The target is a type II toxin-antitoxin system RelE/ParE family toxin from Bacteroidota.

Target sequence: MRYKLIIQPEVFEDIQQGIDWYNSRQKGLGKRFFNAVQHEYKTLRVNPGFQVRYDEVKCLPVKKFPYMIHYYINEESKTVVIMGVINTYLNPSIWEKRTGKIN

Starting minibinder sequence: MKKLSKEELKKIKDLAKKDKKELKKDAEDFLKKLIKIFGNNPRKIYDYYIQALEKGILSEKEVRARFLYLGLFGDDEYLDVVNEYLEKQ

Predicted complex (target, then binder):
């Protein structure tokens, strides 16, 4: 069984910037980054229930890359809302602005 | 590979403009609109966006955003064509 995914517009920019950066470092690395993100998205569709570090917002690490997927689950509608795909070394205040008050 | 008509390409450009304005909501609806236009055919949708890019109807950033969308929301066949695109970058 799968959850519906909703992706905030900023997330497409997050992923595109990551792809561009990794391609500037090594040809083909942007593709690897995108596929790593996509693999984690497949997990979120089926089993989004990972432990959350902050109240109401969950994090899922992207394997092999220093990125995390920030999301929350609306269990009533069986929906996962993707809030960001953020480099783990960025300023935490960026996360706070995007995640805002969920409730 | 058959080239797309100007009217077909204009329809995609108009949809991309509308979707860009509404991307903060539910991106899944945009895939449904593409399927209504082109059928559930990942190769045809991919080729359409490549021609739109080559003819300058959509910008590189617009097409890349659409391919990321297809790779995330589509089935594995969509991911396959998206990976072909990413490999060429």
């Amino acid at each position: 069984m799968r959850y519906k995914l909703i992706i905030q517009p900023e997330v497409f920019e997050d992923i595109q910037q990551g792809i561009d950066w990794y391609n500037s470092r090594q040809k083909g690395l942007g593709k690897r980054f995108f596929n790593a993100v996509q693999h984690e998205y497949k997990t979120l569709r089926v089993n989004p229930g990972f432990q959350v570090r902050y109240d109401e917002v969950k994090c899922l690490p992207v394997k092999k890359f220093p990125y995390m997927i920030h999301y929350y689950i609306n269990e009533e509608s069986k929906t996962v809302v993707i809030m960001g795909v953020i480099n783990t070394y960025l300023n935490p205040s960026i996360w706070e602005k995007r995640t805002g008050k969920i409730n | 590979m058959k080239k797309l008509s100007k009217e077909e390409l204009k329809k995609i450009k108009d949809l991309a403009k509308k979707d860009k304005k509404e991307l903060k909501k539910d991106a899944e609806d945009f895939l449904k609109k593409l399927i209504k236009i082109f059928g559930n055919n990942p190769r045809k949708i991919y080729d359409y966006y490549i021609q739109a890019l080559e003819k300058g109807i959509l910008s590189e950033k617009e097409v890349r955003a659409r391919f990321l969308y297809l790779g995330l929301f589509g089935d594995d066949e969509y991911l396959d064509v998206v990976n072909e695109y990413l490999e060429k970058q």

All structures, and all judgments of whether a substitution strengthens, weakens or maintains binding, come from computation rather than measurement.

## Positions 60, 73 and 87

The first variant carries E60K, F73H and E87D and is expected to be a stronger binder than the starting design. Binder Phe73 lies against target Leu5 and Ile7, whereas His73 leaves Leu5 and hydrogen-bonds to target Tyr41 and Arg45. Binder Asp87 keeps the salt bridge to target Lys31, and Lys60 makes no lasting contact. A ring able to form hydrogen bonds plausibly helps, although its effect is not isolated. This variant becomes the current lead.

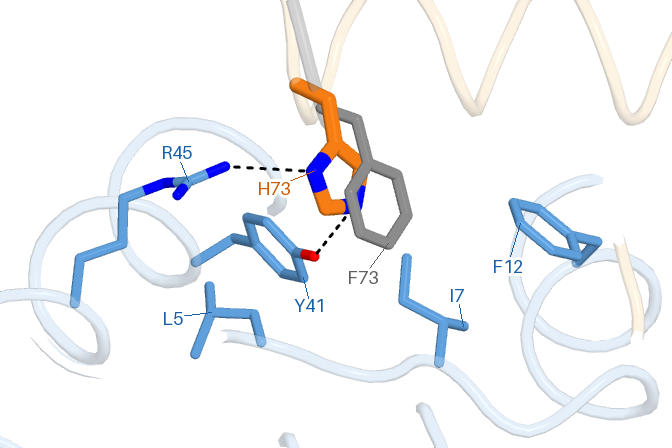
F73H is shown with target Leu5, Ile7, Tyr41 and Arg45, with the old side chain gray, the new one orange and target residues blue. These views use one predicted model apiece and draw its polar contacts as dashes; the discussion ignores those that don't recur across predictions.

## Positions 68 and 86

With L68I and L86I, computed binding goes up, and both are carried forward. Binder Ile68 exchanges target Ile19 for Phe12 while retaining Ile15, Gln16 and Phe34. Binder Ile86 keeps target Lys31 and Phe34, adds Ile19 and Gly30, and gains a backbone hydrogen bond with Asn23. Leucine and isoleucine are similarly hydrophobic, so the benefit probably comes from shape.

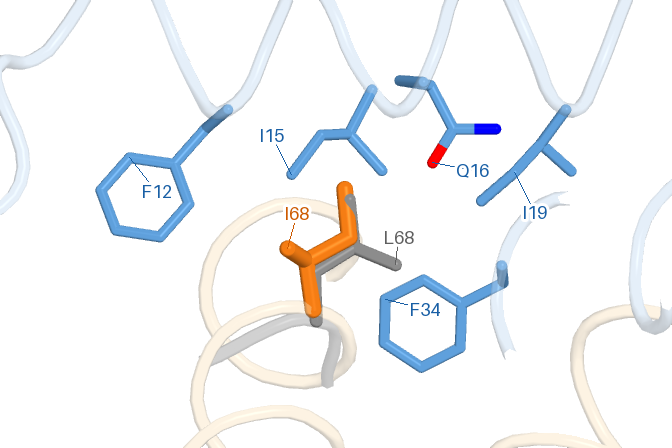
L68I is shown among target Phe12, Ile15, Gln16, Ile19 and Phe34.

## Positions 28 and 86

Together, E28Y and I86T are predicted to destabilize the complex greatly. Binder Tyr28 touches target Leu5 and Arg45 but cannot keep the glutamate's salt bridge to Arg45. The smaller, more polar binder Thr86 loses target Gly30, Phe34 and Asn23. Either the missing charge or the reduced packing could be responsible.

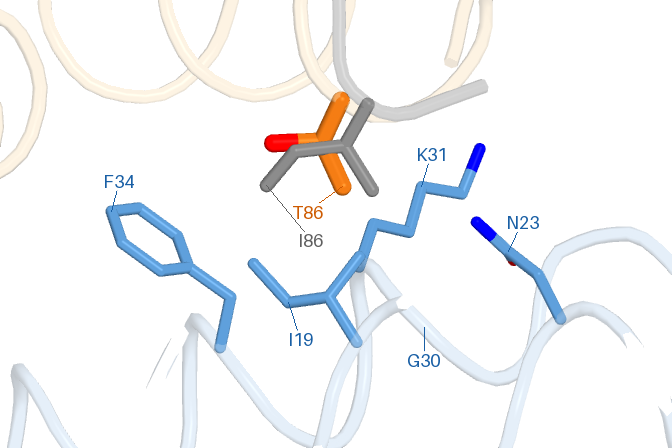
I86T appears beside target Ile19, Asn23, Gly30, Lys31 and Phe34.

## Positions 68 and 79

The variant with I68F and L79E is far inferior to the current lead by the score. It cannot be placed reliably on the target, so its contacts are unknown. Binder Ile68 and Leu79 both touch target Phe34 in the current lead, suggesting that extra bulk or a charge beside this ring is unfavorable.

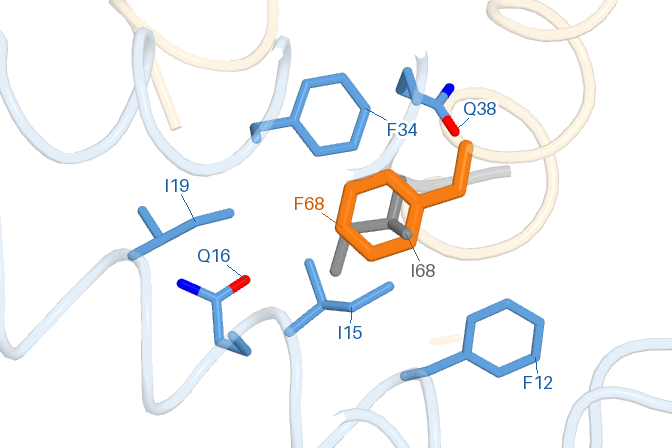
I68F is drawn with target Phe12, Ile15, Gln16, Ile19, Phe34 and Gln38.

## Positions 24, 71 and 73

After K24V, G71L and H73L, computed binding goes down sharply, and no dependable arrangement of the complex emerges. Leucine cannot reproduce the hydrogen bonds from binder His73 to target Tyr41 and Arg45. Binder Gly71 just grazes target Phe34 and Gln38, where a larger residue may not fit, while binder Lys24 is peripheral.

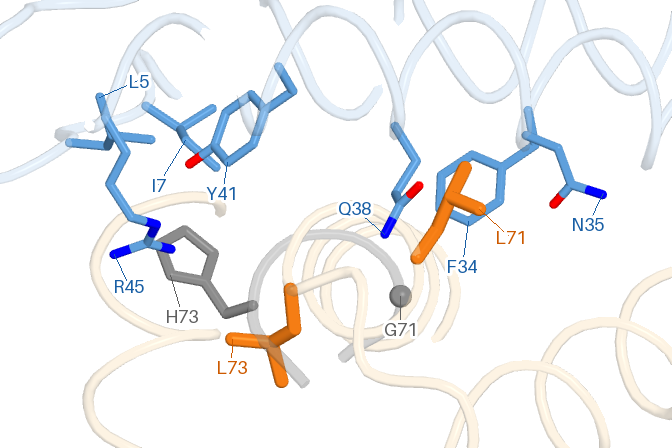
H73L and G71L are laid onto the earlier design's pose, near target Phe34, Gln38, Tyr41 and Arg45.

## Positions 65, 68 and 73

Combining A65Y, I68F and H73V is expected to give a weaker binder. Binder Tyr65 stays on target Phe12, and binder Phe68 adds target Ile19. However, binder Val73 touches only target Leu5, forfeiting the hydrogen bonds to Tyr41 and Arg45, and binder Ile86 loses target Asn23 and Gly30. Added hydrophobic contact apparently does not offset these losses.

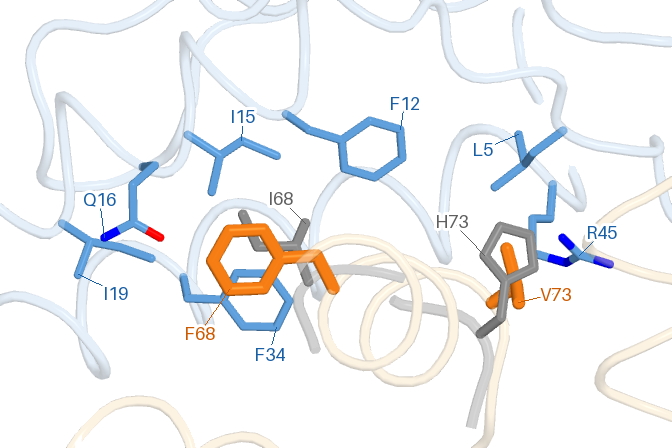
I68F and H73V are shown with target Leu5, Phe12, Ile19, Phe34 and Arg45.

## Positions 68, 72 and 79

The substitutions I68T, L72M and L79K are predicted to destabilize the complex severely. Binder Thr68 loses target Gln16, and binder Met72 trades target Phe34 and Gln38 for Ile7 and Phe12. Binder Lys79 also leaves Phe34, for the polar target residues Asn35 and Gln38. Thinner hydrophobic cover over Phe34 is a likely cause.

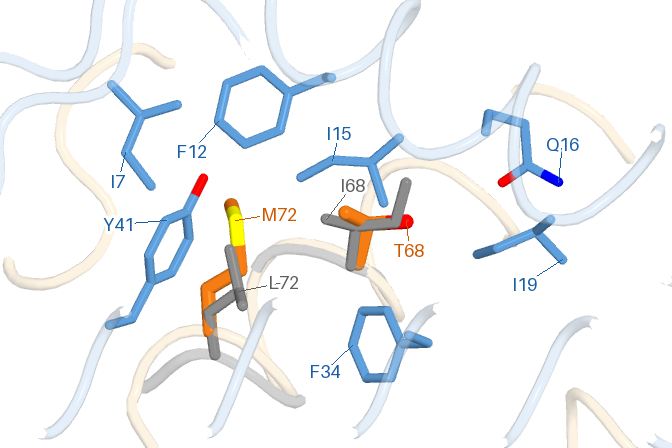
L72M and I68T appear with target Ile7, Phe12, Gln16, Phe34 and Tyr41.

## Positions 23 and 71

Pairing L23I with G71I yields a variant that is far inferior by the score, with no trustworthy binding geometry. In the current lead, binder Leu23 rests on target Phe12, and binder Gly71 lies close to target Phe34 and Gln38. A branched side chain in place of glycine may push the helices apart, though this pair cannot establish that.

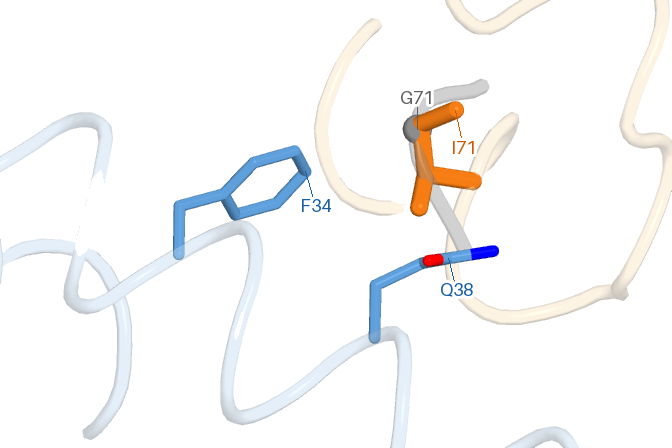
G71I is drawn beside target Phe34 and Gln38.

## Positions 28, 69 and 87

With E28Q, Y69R and D87E, the design is expected to be a much weaker binder. Neutral binder Gln28 loses the salt bridge to target Arg45, while binder Arg69 and Glu87 keep their respective target partners, Phe12 and Lys31. Binder His73 also parts from target Tyr41, so the cost may extend beyond the substituted sites.

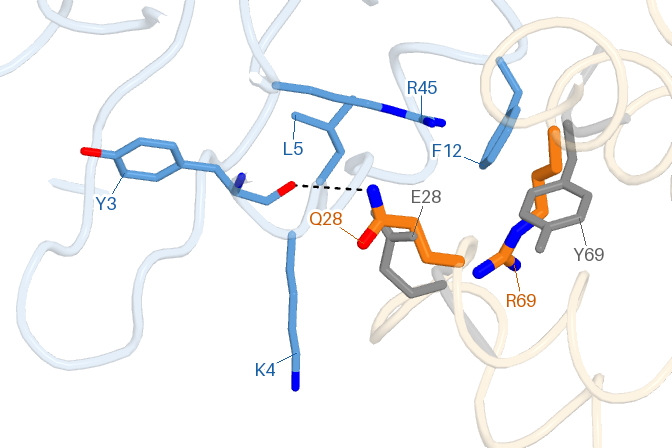
E28Q and Y69R are shown with target Lys4, Leu5, Phe12 and Arg45.

## Positions 61 and 65

K61R and A65N leave computed binding essentially unchanged, and neither is retained. Binder Arg61 turns a simple contact with target Glu13 into a salt bridge, and binder Asn65 touches target Phe12 as alanine does. Binder Arg64 loses its hydrogen bond to target Gln16, perhaps cancelling any gain.

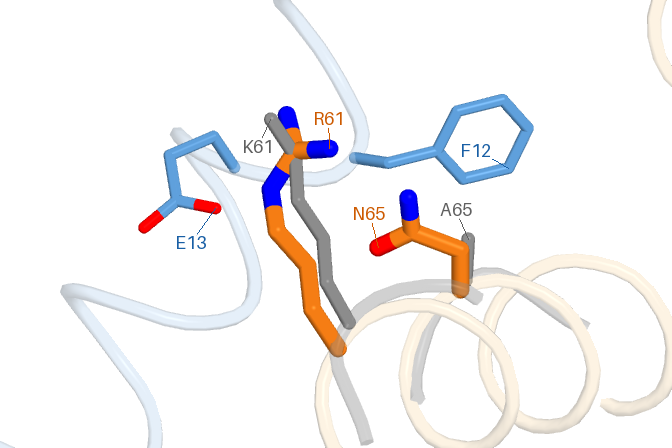
A65N and K61R appear next to target Phe12 and Glu13.

## Positions 71 and 72

Introducing G71H and L72N is predicted to destabilize the complex greatly and leaves the binder's placement uncertain. Binder Leu72 normally nestles against target Phe34, Gln38 and Tyr41. Polar asparagine probably suits this largely aromatic site poorly, and histidine again puts bulk where glycine has none.

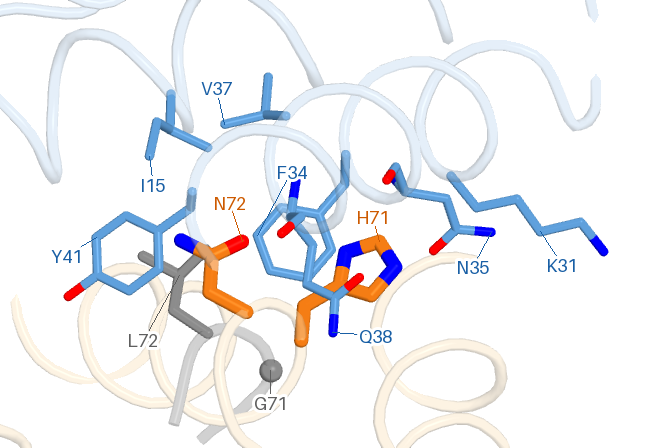
L72N and G71H are laid onto the earlier design's pose, near target Phe34, Gln38 and Tyr41.

## Positions 72 and 83

When L72M accompanies N83I, computed binding goes down steeply. Binder Met72 again reaches target Ile7 at the expense of Phe34, and binder Ile83 lacks the amide that hydrogen-bonds to target Asn35. Binder His73 also loses target Tyr41. Hydrophobicity alone may be insufficient at position 72, although the missing Asn35 bond could matter as much.

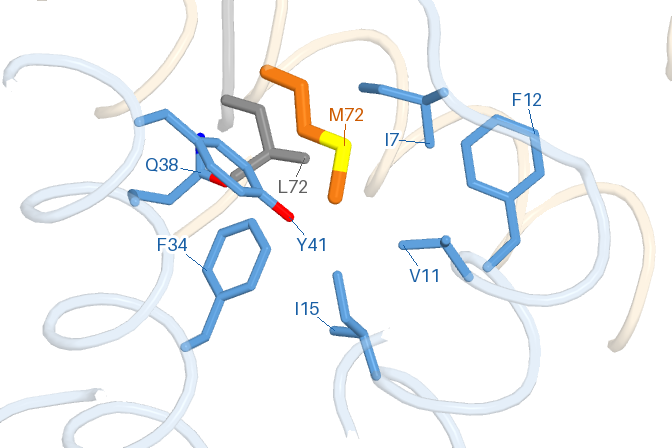
L72M is shown among target Ile7, Phe12, Phe34, Gln38 and Tyr41.

## Positions 23 and 65

The variant bearing L23I and A65K is comparable by the score, so the current lead stands. Binder Ile23 loses steady contact with target Phe12, while binder Lys65 maintains it. Both positions appear tolerant, which points to G71I as the likelier liability in the earlier pairing with L23I.

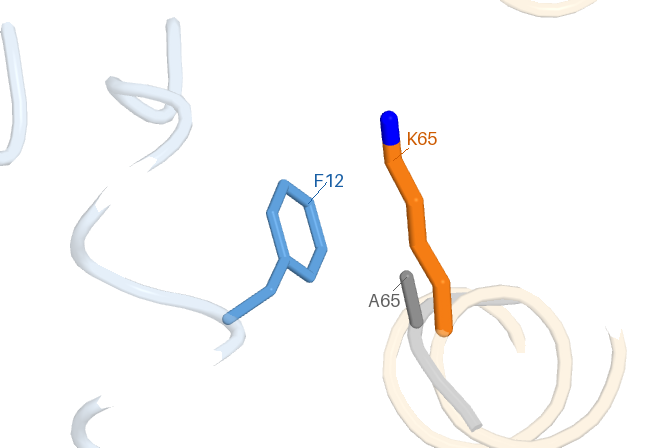
A65K is drawn with target Phe12.

## Positions 23 and 64

L23F and R64A are predicted to stabilize the complex, and this variant becomes the current lead. Binder Phe23 meets target Phe12 as leucine does, now ring against ring. Binder Ala64 still touches target Gln16 but gives up the hydrogen bond to it and the salt bridge to target Asp20. The contacts alone do not explain the gain; aromatic packing or alanine's preference for helices may contribute.

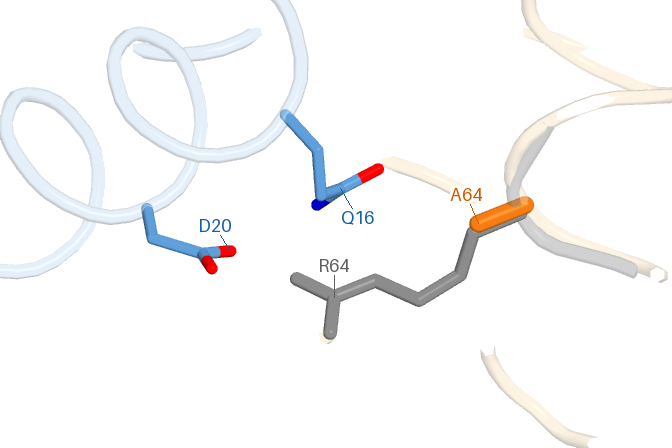
R64A appears beside target Gln16 and Asp20.

## Positions 72 and 79

A variant with L72E and L79S is expected to be a far weaker binder than the current lead. Binder Glu72 retains only target Tyr41, and binder Ser79 makes no lasting contact. Both positions thus abandon target Phe34, consistent with a need for nonpolar side chains around that ring.

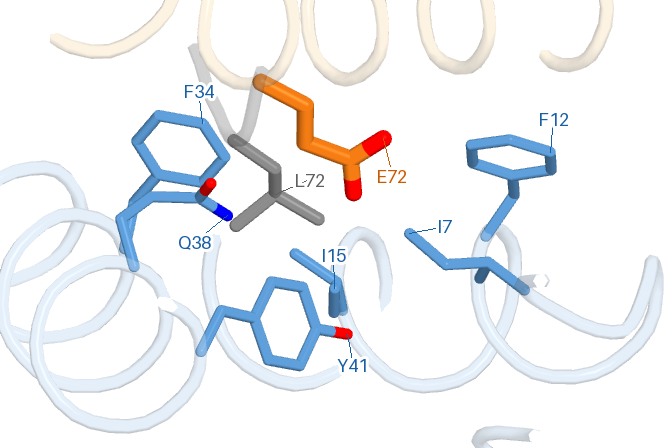
L72E is shown with target Ile7, Phe12, Phe34, Gln38 and Tyr41.

## Positions 61 and 87

With K61L and D87A, computed binding goes down substantially. Binder Lys61 has only a marginal contact with target Glu13 to lose, whereas binder Ala87 sacrifices the salt bridge to target Lys31. That charge pair is the likelier cause, although the hydrogen bonds from binder His73 and Ile86 to target Tyr41 and Asn23 also disappear.

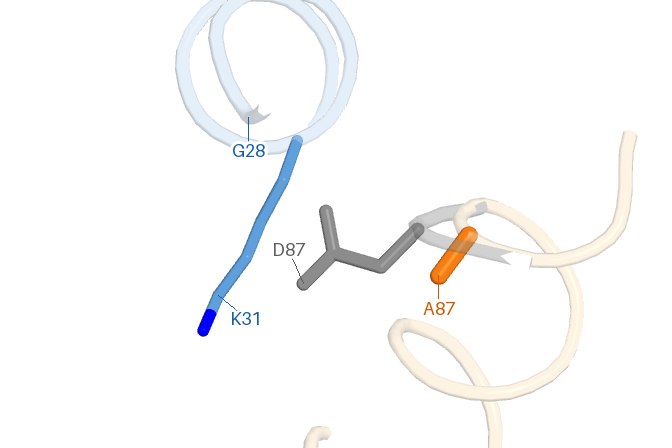
D87A is drawn near target Gly28 and Lys31.

## Positions 61, 72 and 79

The combination of K61E, L72I and L79A is far inferior by the score. Binder Ile72 keeps target Tyr41 and Arg45 but loses Phe34 and Gln38, and binder Glu61 and Ala79 have no steady partners. Even nonpolar residues at positions 72 and 79 seem to need the size and shape to reach Phe34.

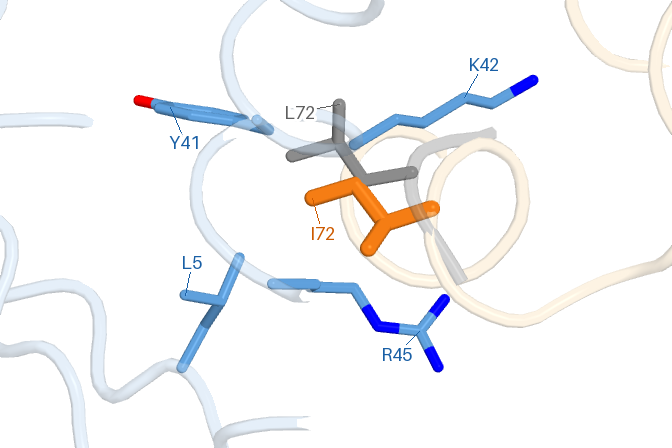
L72I is shown with target Leu5, Tyr41, Lys42 and Arg45, with the old binder laid onto the new pose.

## The resulting design

The best design overall carries L23F, E60K, R64A, L68I, F73H, L86I and E87D. It is expected to be a far stronger binder than the starting design, and its interface is modelled with confidence.

Final sequence: MKKLSKEELKKIKDLAKKDKKEFKKDAEDFLKKLIKIFGNNPRKIYDYYIQALEKGILSKKEVAARFIYLGLHGDDEYLDVVNEYIDKQ

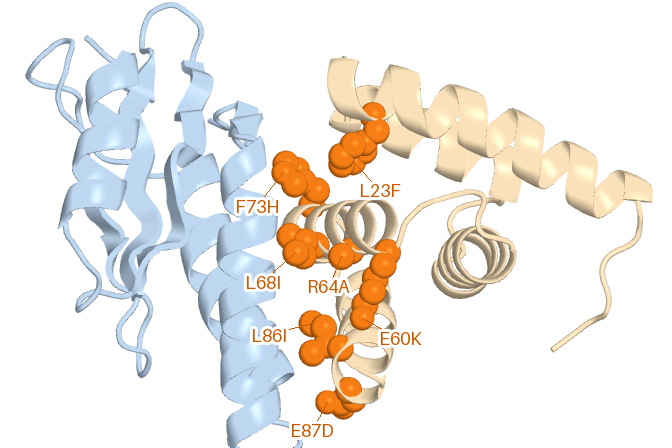
The final complex shows the target in pale blue and the binder in pale orange, with side chains that differ from the start as orange spheres.

The predictions favor a closely fitted aliphatic cluster around target Phe34, supplied by Ile68, Leu72, Leu79, Val82 and Ile86 on the binder's fourth and fifth helices. Beside it, binder Phe23, Ala65, Ile68 and Tyr69 surround target Phe12. The favored polar anchors are binder His73 for target Tyr41 and Arg45, binder Asn83 for target Asn35, and an acid at binder position 87 for target Lys31. Binder position 65 accepts varied side chains, and the salt bridge from position 64 is dispensable.

Although every variant combines substitutions, the predictions consistently argue against enlarging binder Gly71, replacing Leu72 even conservatively, putting small or charged residues at position 79, or disturbing the contact between binder His73 and target Tyr41.